# Minibinder mutations against an archaeal serine/threonine protein kinase

Target, a non-specific serine/threonine protein kinase from Archaea: MAEKIRTIVPVEDLSRDPYRSLIAYPDPTPDALESRIGQLRDLGVTELEFCGPLSIGKLAVLGKGVVGIVFSGRAGDRPAAVKIRRVDSRRPNMNHEADMVKTANSAGIGPDFLGVSRDILMMQFVEGKSLPSWITSLRGRGTRARVRSTFKALFEQCVKLDAYGLDHGELSRAHKNVLVSDDDKPWILDFESASLMRRVNNFTSIAQYLLLSGRFSRKVERVLGAVEKDELVNYLREYKSGRTNYAFEAVQKMLRL

Starting binder: MKEEYEKVKKEFLKLAKDNKVKTMEGFQLAANLNFLSRKLDEETQKDYKEIFKLFKKLLKEEK

Here is the predicted structure of the unmutated complex.
Amino acid sequence: MAEKIRTIVPVEDLSRDPYRSLIAYPDPTPDALESRIGQLRDLGVTELEFCGPLSIGKLAVLGKGVVGIVFSGRAGDRPAAVKIRRVDSRRPNMNHEADMVKTANSAGIGPDFLGVSRDILMMQFVEGKSLPSWITSLRGRGTRARVRSTFKALFEQCVKLDAYGLDHGELSRAHKNVLVSDDDKPWILDFESASLMRRVNNFTSIAQYLLLSGRFSRKVERVLGAVEKDELVNYLREYKSGRTNYAFEAVQKMLRL
Amino acid sequence: MKEEYEKVKKEFLKLAKDNKVKTMEGFQLAANLNFLSRKLDEETQKDYKEIFKLFKKLLKEEK
């Protein structure tokens, strides 16, 4: 009789195949698995749900990076995003990313920090669509206003990150790192590559993705109209030169935000 | 460039005195100081680090 693969799995069952290969990915040892299950319990996680846009083997997850894998989970009745450090990660623990998330939260950015252990980071679960999925889902009158409002909020979040000296580092891949919730609020996710030491480029990186990326920016052009790309590139250069208010206002005006 | 940094710093400190750093104007000035300071001498970069400490402190005090 073949063992059924469950979508929702209690923490006590995560030591079984095929779940164990994701809890201590990619090479589950008994010690690593036992430790991580213990850490999940200590953080109050009661179950994981294997769902999301990415498949690893036969199981779906919310995301995978060089540091860890992100699962949907629950602490009792409370939903959470649960990031579990890969055993092959070069980072010794989750403390760096936890510190980056807490820093972003100080600026009002990103999912709320909920808890951290050596190998596990718990955060607010954010429901939403990727930027490409979101913009193609918009219909009817008011689509232009909704896009402008969401873009204004996203640009403002990125300026706040720049002001806090926190470089996200992955906003050129915003299709993976930004969700838009049903109320059109943009959420910047995945601070595993973030740094307080690197030169900040959040506003310029998000502007390049939204307006210069090709595939996504053509979707934007169909809604907002084309922008003068040489002017945009010049404004982004001005921003990085220290003329932040001038460049921000110019980009806002260019998009009628 | 040193003159521009000092001008922006003065504007930022005026907002700080009025408890107005948690605004888009305050965030833009803070980002501006970050970018300008990186192009200037080590004394200015140290000055910016002190300004940044003040900025973070004031943001923690607001609700």
């Amino acid at each position: 009789m073949a063992e059924k693969i469950r979508t929702i799995v209690p923490v006590e069952d995560l030591s079984r195949d095929p779940y164990r290969s994701l809890i201590a990915y990619p090479d589950p040892t008994p010690d690593a698995l036992e430790s991580r299950i213990g850490q999940l319990r200590d953080l109050g996680v009661t179950e994981l749900e294997f769902c999301g846009p990415l498949s690893i083997g036969k199981l779906a997850v919310l995301g995978k990076g060089v540091v860890g894998i992100v699962f949907s989970g629950r602490a009792g009745d409370r939903p959470a995003a649960v990031k579990i450090r890969r055993v092959d990660s070069r980072r010794p623990n989750m403390n760096h990313e936890a510190d980056m998330v807490k820093t972003a939260n100080s600026a009002g950015i990103g999912p709320d920090f909920l808890g951290v252990s050596r190998d596990i980071l718990m955060m607010q679960f954010v429901e939403g669509k990727s930027l490409p999925s979101w913009i193609t889902s918009l219909r009817g009158r008011g689509t232009r206003a909704r896009v402008r409002s969401t873009f204004k909020a996203l640009f403002e979040q990125c300026v706040k990150l720049d002001a806090y000296g926190l470089d996200h580092g992955e906003l050129s891949r915003a299709h993976k790192n930004v969700l838009v919730s049903d109320d059109d609020k943009p959420w910047i996710l995945d601070f595993e590559s973030a740094s307080l030491m690197r030169r900040v480029n959040n506003f310029t990186s998000i502007a390049q993705y939204l307006l210069l990326s090709g595939r996504f920016s053509r979707k934007v052009e169909r809604v907002l109209g084309a922008v003068e790309k040489d002017e945009l590139v010049n404004y982004l250069r001005e921003y990085k030169s220290g003329r932040t208010n001038y460049a921000f206002e110019a980009v806002q005006k260019m998009l009628r935000l | 460039m040193k003159e521009e940094y000092e001008k922006v710093k003065k504007e930022f400190l005026k907002l700080a005195k009025d408890n107005k750093v948690k605004t888009m104007e305050g965030f833009q000035l803070a980002a501006n100081l970050n970018f300008l300071s990186r192009k200037l001498d080590e004394e200015t970069q140290k000055d910016y680090k002190e300004i940044f400490k003040l900025f973070k402190k004031l943001l923690k005090e607001e609700k």

The target site comprised a helical stretch from Glu156 to Tyr164, a loop bearing Arg199 and Val200, and the helices and connecting loop from Tyr239 to Phe248. The binder faced it mainly with helix 2, while helix 3 lay against Ala163 and Tyr164.

All structures and binding outcomes here were computed, and only experiments could confirm them. Each round mutated the best design so far, called the reference, and was compared with it.

## Round 1: arginine in place of Lys39, lysine in place of Phe55

The binder's Lys39 lay against the target's Ser241 and hydrogen-bonded to its backbone, near the like charge of Arg199. Phe55, on helix 3, covered the target's Ala163 and Tyr164. The complex bearing both mutations was predicted to be far looser than the reference. No reliable pose emerged, though a charge replacing a ring at a nonpolar contact was a plausible cost.

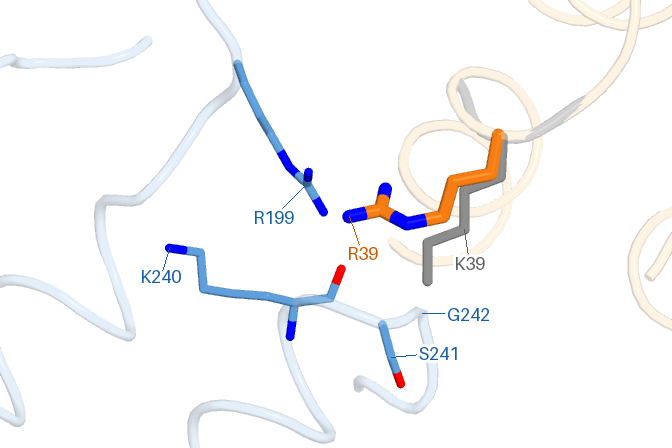
Arginine in place of Lys39, overlaid on the reference pose near Arg199 and Ser241, with the old side chain gray, the new one orange and target residues blue. Only one of the repeated predictions is pictured each time, with dashes for its possible hydrogen bonds; the text counts only contacts that most of the models share.

## Round 2: arginine in place of Lys39

The same mutation beside the target's Ser241 was made alone. Benchmarked against the reference, it ranked about equally for predicted binding and was not kept. Arg39 hydrogen-bonded to the target's Lys240 backbone instead, still near Arg199, and the binder's Arg38 gained a bond to the target's Met197 backbone. This tolerance pointed to Lys55 as the likely liability in round 1.

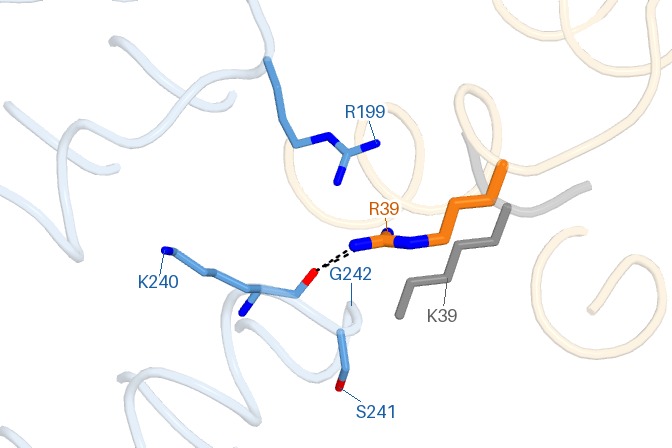
Arginine in place of Lys39, near target Arg199, Lys240 and Ser241.

## Round 3: serine in place of Lys39, valine in place of Phe52

The binder's Lys39 reached the target's Ser241, and Phe52 on helix 3 rested on the target's Tyr164. This variant's engagement with the target likely faded, and its placement was uncertain. Either shorter side chain may have fallen short of its partner.

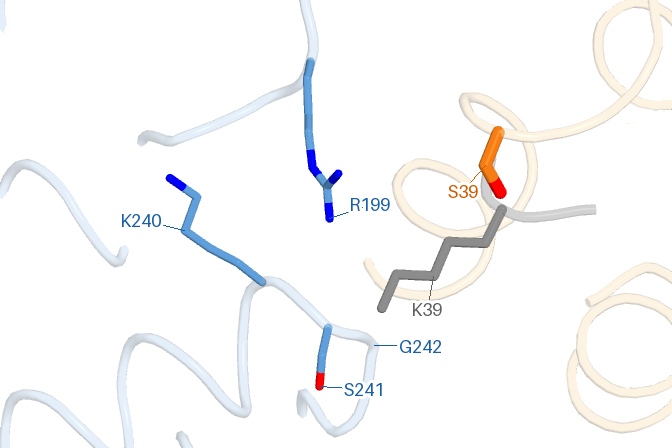
Serine in place of Lys39, near target Arg199 and Ser241.

## Round 4: isoleucine in place of Phe27

Phe27, on binder helix 2, lay across the target's Lys160 and Ala163. With isoleucine there, the binder was predicted to underperform the reference by a wide margin. Modelling gave no dependable pose, but a branched side chain probably could not replace the ring's broad, flat face.

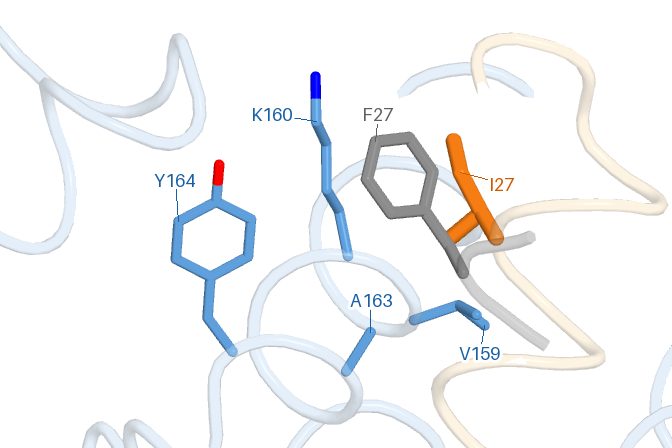
Isoleucine in place of Phe27, near target Lys160 and Ala163.

## Round 5: isoleucine in place of Met24

Met24, on binder helix 2, nestled among the target's Glu156, Val159 and Phe248. The complex with isoleucine was likely far looser than the reference and could not be modelled with confidence. Methionine's long, flexible chain may have reached where a shorter, stiffer one could not.

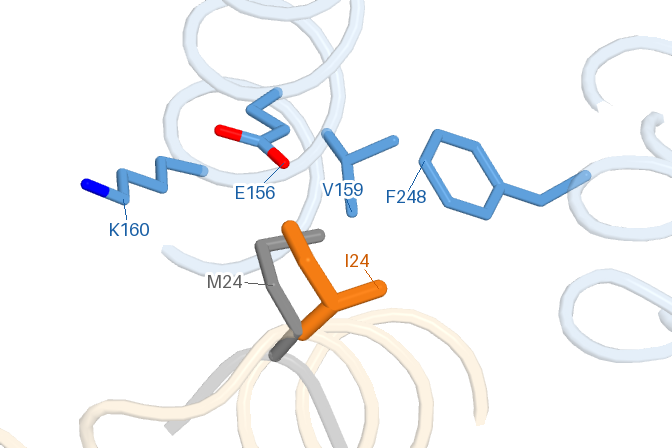
Isoleucine in place of Met24, near target Glu156, Val159 and Phe248.

## Round 6: valine in place of Phe27, isoleucine in place of Leu59

The binder's Phe27 covered the target's Lys160 and Ala163, while Leu59 on helix 3 touched Tyr164. The variant ranked far below the reference for predicted binding, with no settled pose. Losing the ring again fitted round 4, although Ile59 may also have contributed.

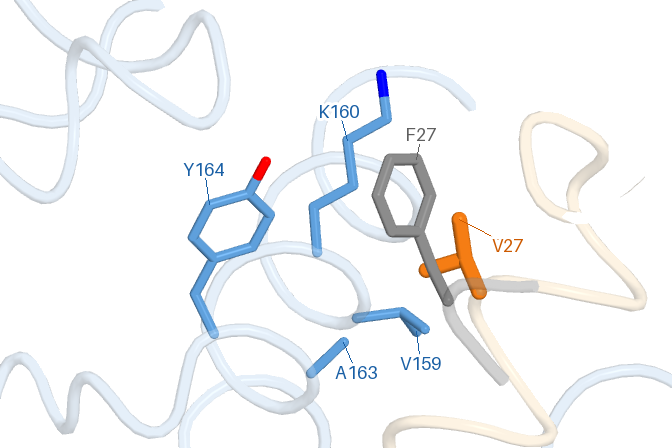
Valine in place of Phe27, near target Lys160 and Ala163.

## Round 7: tryptophan in place of Phe52

The binder's Phe52 met the target only at Tyr164. With tryptophan, engagement was expected to weaken. The pose was unresolved, so crowding by the larger ring remained only a possibility.

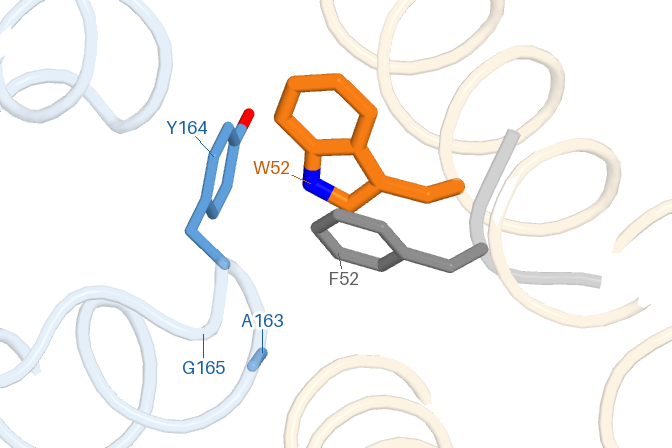
Tryptophan in place of Phe52, near target Tyr164 and Gly165.

## Round 8: serine in place of Leu36

Leu36, on binder helix 2, sat against the target's loop residue Gly242. The serine variant fell far short of the reference in predicted binding and lacked a trustworthy pose. Glycine leaves its backbone open to close packing, and small, polar serine presumably failed to cover it.

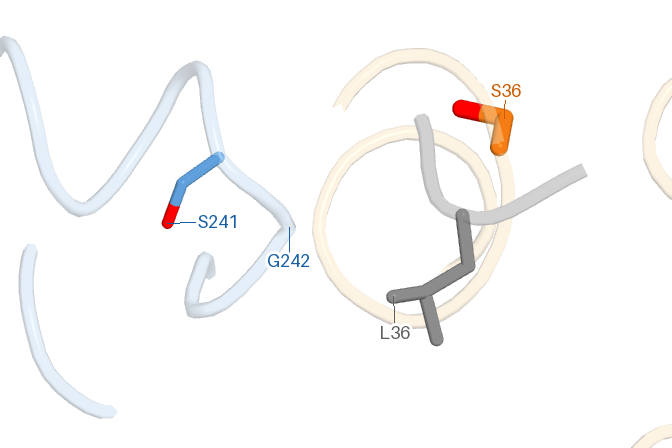
Serine in place of Leu36, overlaid on the reference pose near target Ser241 and Gly242.

## Round 9: tyrosine in place of Phe27, histidine in place of Asn32

The binder's Phe27 lay on the target's Lys160 and Ala163. Asn32, also on helix 2, hydrogen-bonded to the target's Gly242 backbone and touched Thr244. The mutant complex was likely looser than the reference. Both mutations added bulk, but without a reliable pose neither could be singled out.

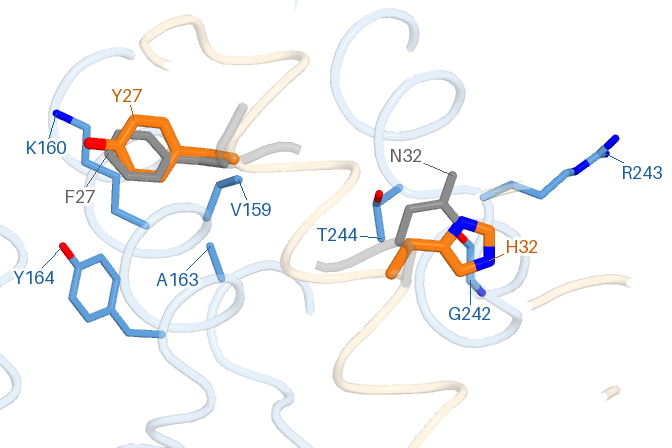
Tyrosine in place of Phe27 and histidine in place of Asn32, near target Lys160, Ala163, Gly242 and Thr244.

## Round 10: valine in place of Ala31, tyrosine in place of Arg38

On binder helix 2, Ala31 touched the target's Asp162, and Arg38 lay against its Arg199. Benchmarked against the reference, this variant ranked higher for predicted binding and became the new reference.

Val31 kept Asp162 and also reached Ala163, Tyr239 and Thr244, apparently filling space between the target's helices. Tyr38 stayed on Arg199, offering a ring where there had been another positive charge. Either could have helped. Meanwhile, the binder's Ala30 left Ala163 and its Phe55 left Tyr164.

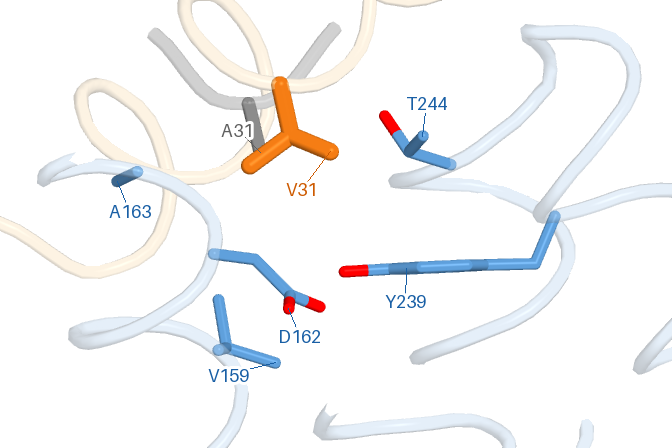
Valine in place of Ala31, near target Asp162, Ala163, Tyr239 and Thr244.

## Round 11: tyrosine in place of Phe27

The binder's Phe27 still lay across the target's Lys160 and Ala163. With tyrosine alone, engagement likely intensified, and the mutation was carried forward. Tyr27 had the same partners, so the contacts did not explain the gain. The result cast suspicion on His32 in round 9, though the reference had since changed.

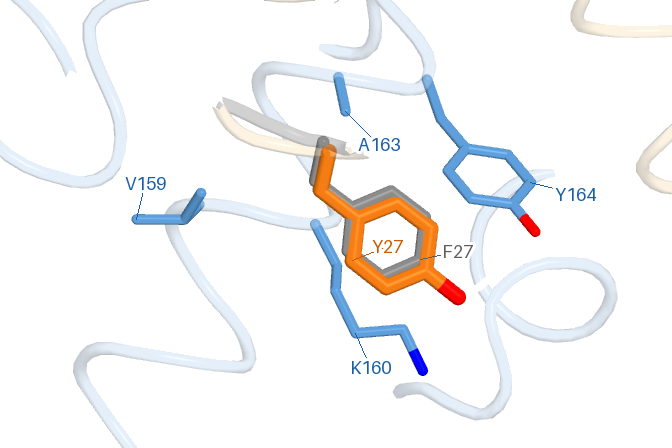
Tyrosine in place of Phe27, near target Lys160 and Ala163.

## Round 12: leucine in place of Lys56

Lys56, on binder helix 3, had no lasting contact with the target. The leucine variant was predicted to outperform the reference and replaced it. Leu56 only grazed the target's Tyr164, too little to explain much, though it may have extended the nonpolar surface around that ring.

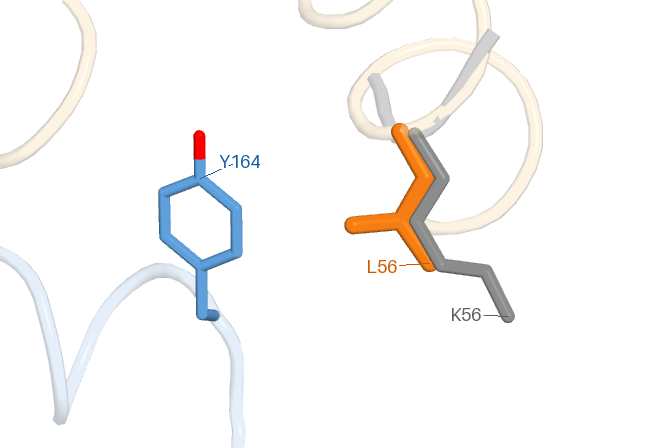
Leucine in place of Lys56, near target Tyr164.

## Round 13: isoleucine in place of Val31, phenylalanine in place of Leu59

The binder's Val31 sat among the target's Asp162, Ala163, Tyr239 and Thr244, and Leu59 touched Tyr164. The complex bearing both mutations was likely looser than the reference.

Phe59 stayed on Tyr164, but Ile31 lost Tyr239 and the pose shifted. The binder's Met24 moved from the target's Glu156 and Val159 to Asn245, and its Asn32 left Thr244. Extra bulk at either position may have displaced the binder, at a cost that new hydrogen bonds did not offset.

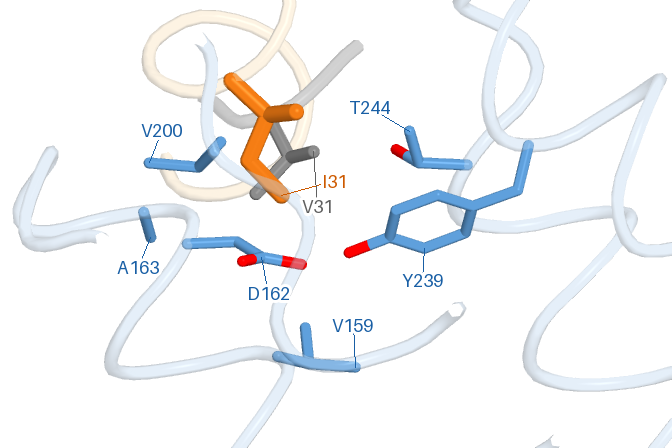
Isoleucine in place of Val31, near target Asp162, Ala163, Tyr239 and Thr244.

## Round 14: alanine in place of Val31, lysine in place of Phe35, methionine in place of Phe52

The binder's Val31 bridged the target's Asp162 and Ala163 to Tyr239 and Thr244. Phe35, on helix 2, covered the target's Val200, Tyr239 and Lys240, and Phe52 met Tyr164. The variant ranked far lower than the reference for predicted binding.

Ala31 retained only Asp162. Lys35 kept the ring's partners and hydrogen-bonded to the Val200 backbone, but brought positive charge near Arg199. Met52 stayed on Tyr164, while the binder's Leu36 lost Gly242. Thinner packing and repulsion probably both contributed.

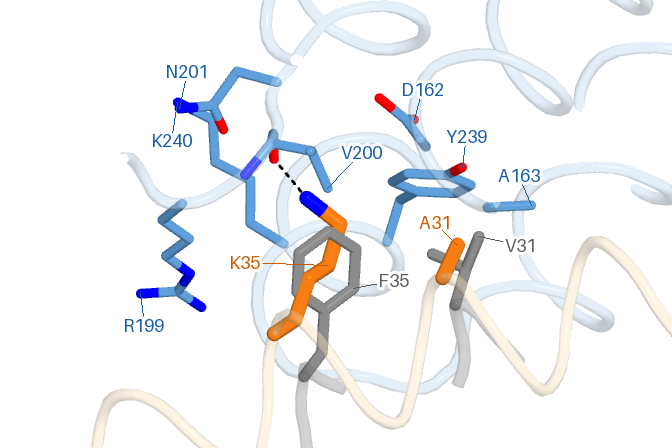
Lysine in place of Phe35 and alanine in place of Val31, near target Asp162, Arg199, Val200 and Tyr239.

## Round 15: aspartate in place of Phe35, tyrosine in place of Leu36

The binder's Phe35 rested on the target's Val200, Tyr239 and Lys240, and Leu36 on Gly242. This variant's engagement likely fell sharply, and no convincing pose was found. Despite the positive residues nearby, aspartate probably suited this nonpolar contact poorly, and Tyr36 may have crowded the loop.

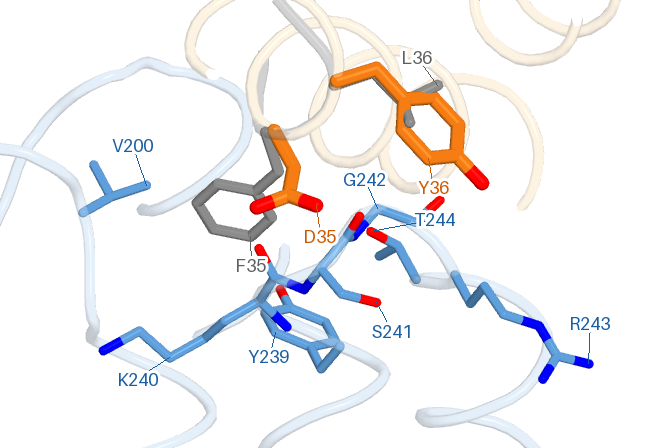
Aspartate in place of Phe35 and tyrosine in place of Leu36, overlaid on the reference pose near target Val200, Tyr239 and Gly242.

## Round 16: leucine in place of Gln28, serine in place of Asn32, histidine in place of Phe52

In the reference, Gln28 on binder helix 2 touched the target's Asn245 and Phe248, Asn32 touched Thr244, and Phe52 met Tyr164. The triple mutant was predicted to outperform the reference and took its place.

Leu28 added packing against Val159 and Thr244, and its backbone hydrogen-bonded to Thr244. Ser32 stayed on Thr244 and restored the starting design's bond to the Gly242 backbone. His52 kept a ring against Tyr164 while bonding to its backbone. Each was a plausible gain, but none was tested alone.

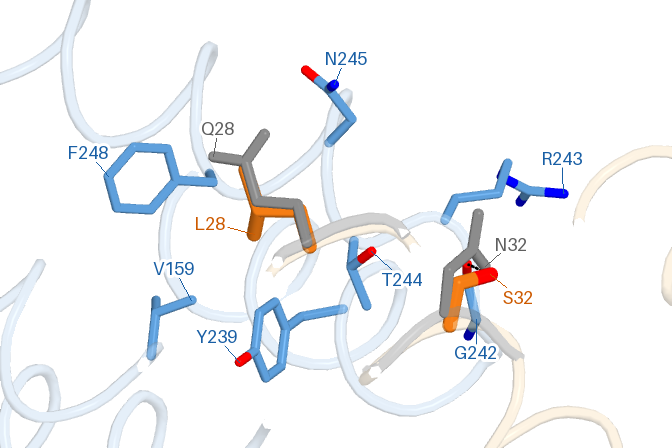
Leucine in place of Gln28 and serine in place of Asn32, near target Val159, Gly242, Thr244 and Phe248.

## Round 17: glutamine in place of Glu4

Glu4, on binder helix 1, merely brushed the target's Arg243. The complex with glutamine was likely about as tight as the reference, which was retained. Gln4 was equally peripheral, suggesting that the charge mattered little.

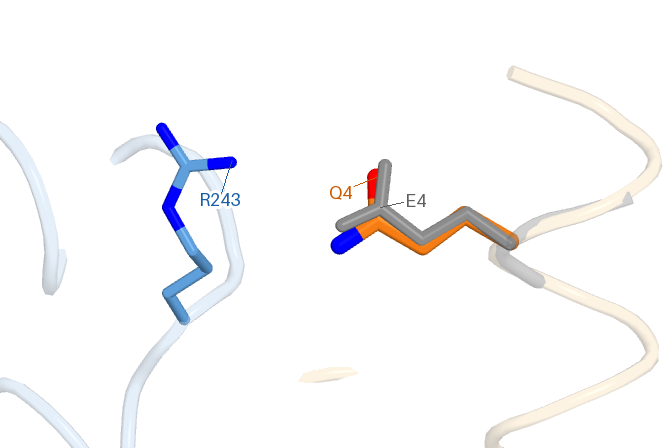
Glutamine in place of Glu4, near target Arg243.

## The final design

The best design came from round 16: MKEEYEKVKKEFLKLAKDNKVKTMEGYLLAVSLNFLSYKLDEETQKDYKEIHKLFLKLLKEEK

It carried Tyr27, Leu28, Val31, Ser32, Tyr38, His52 and Leu56. Its predicted binding was far better than the starting binder's, and its interface was modelled with confidence.

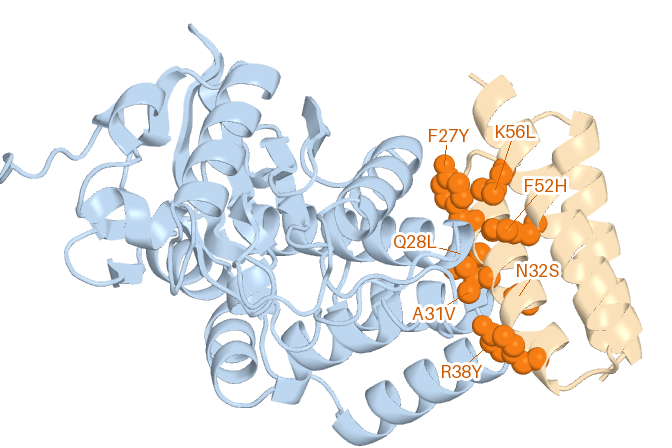
The final complex, with the target pale blue, the binder pale orange and side chains that differ from the start as orange spheres.

## What the target wants from a binder

The predictions favored a largely nonpolar face on binder helix 2: flexible Met24 against the target's Val159 and Phe248, a ring at 27, preferably tyrosine, over Lys160 and Ala163, and Leu36 on Gly242. Phe35 over Val200 and Tyr239 appeared worth keeping. Leu28, Val31, a small hydrogen-bonding residue at 32 and Tyr38 beside Arg199 were also favored, though only in combinations.

On helix 3, the predictions favored surrounding the target's Tyr164 with Leu56, Leu59 and a modest ring at 52, such as histidine, while Phe55 covered Ala163. Binder positions 4 and 39 tolerated conservative changes.

The clearest mutations to avoid were isoleucine at 24 or 27, serine at 36 and tryptophan at 52. Combined mutations also argued against charge at 35 or 55 and extra bulk at 31, 32 or 59.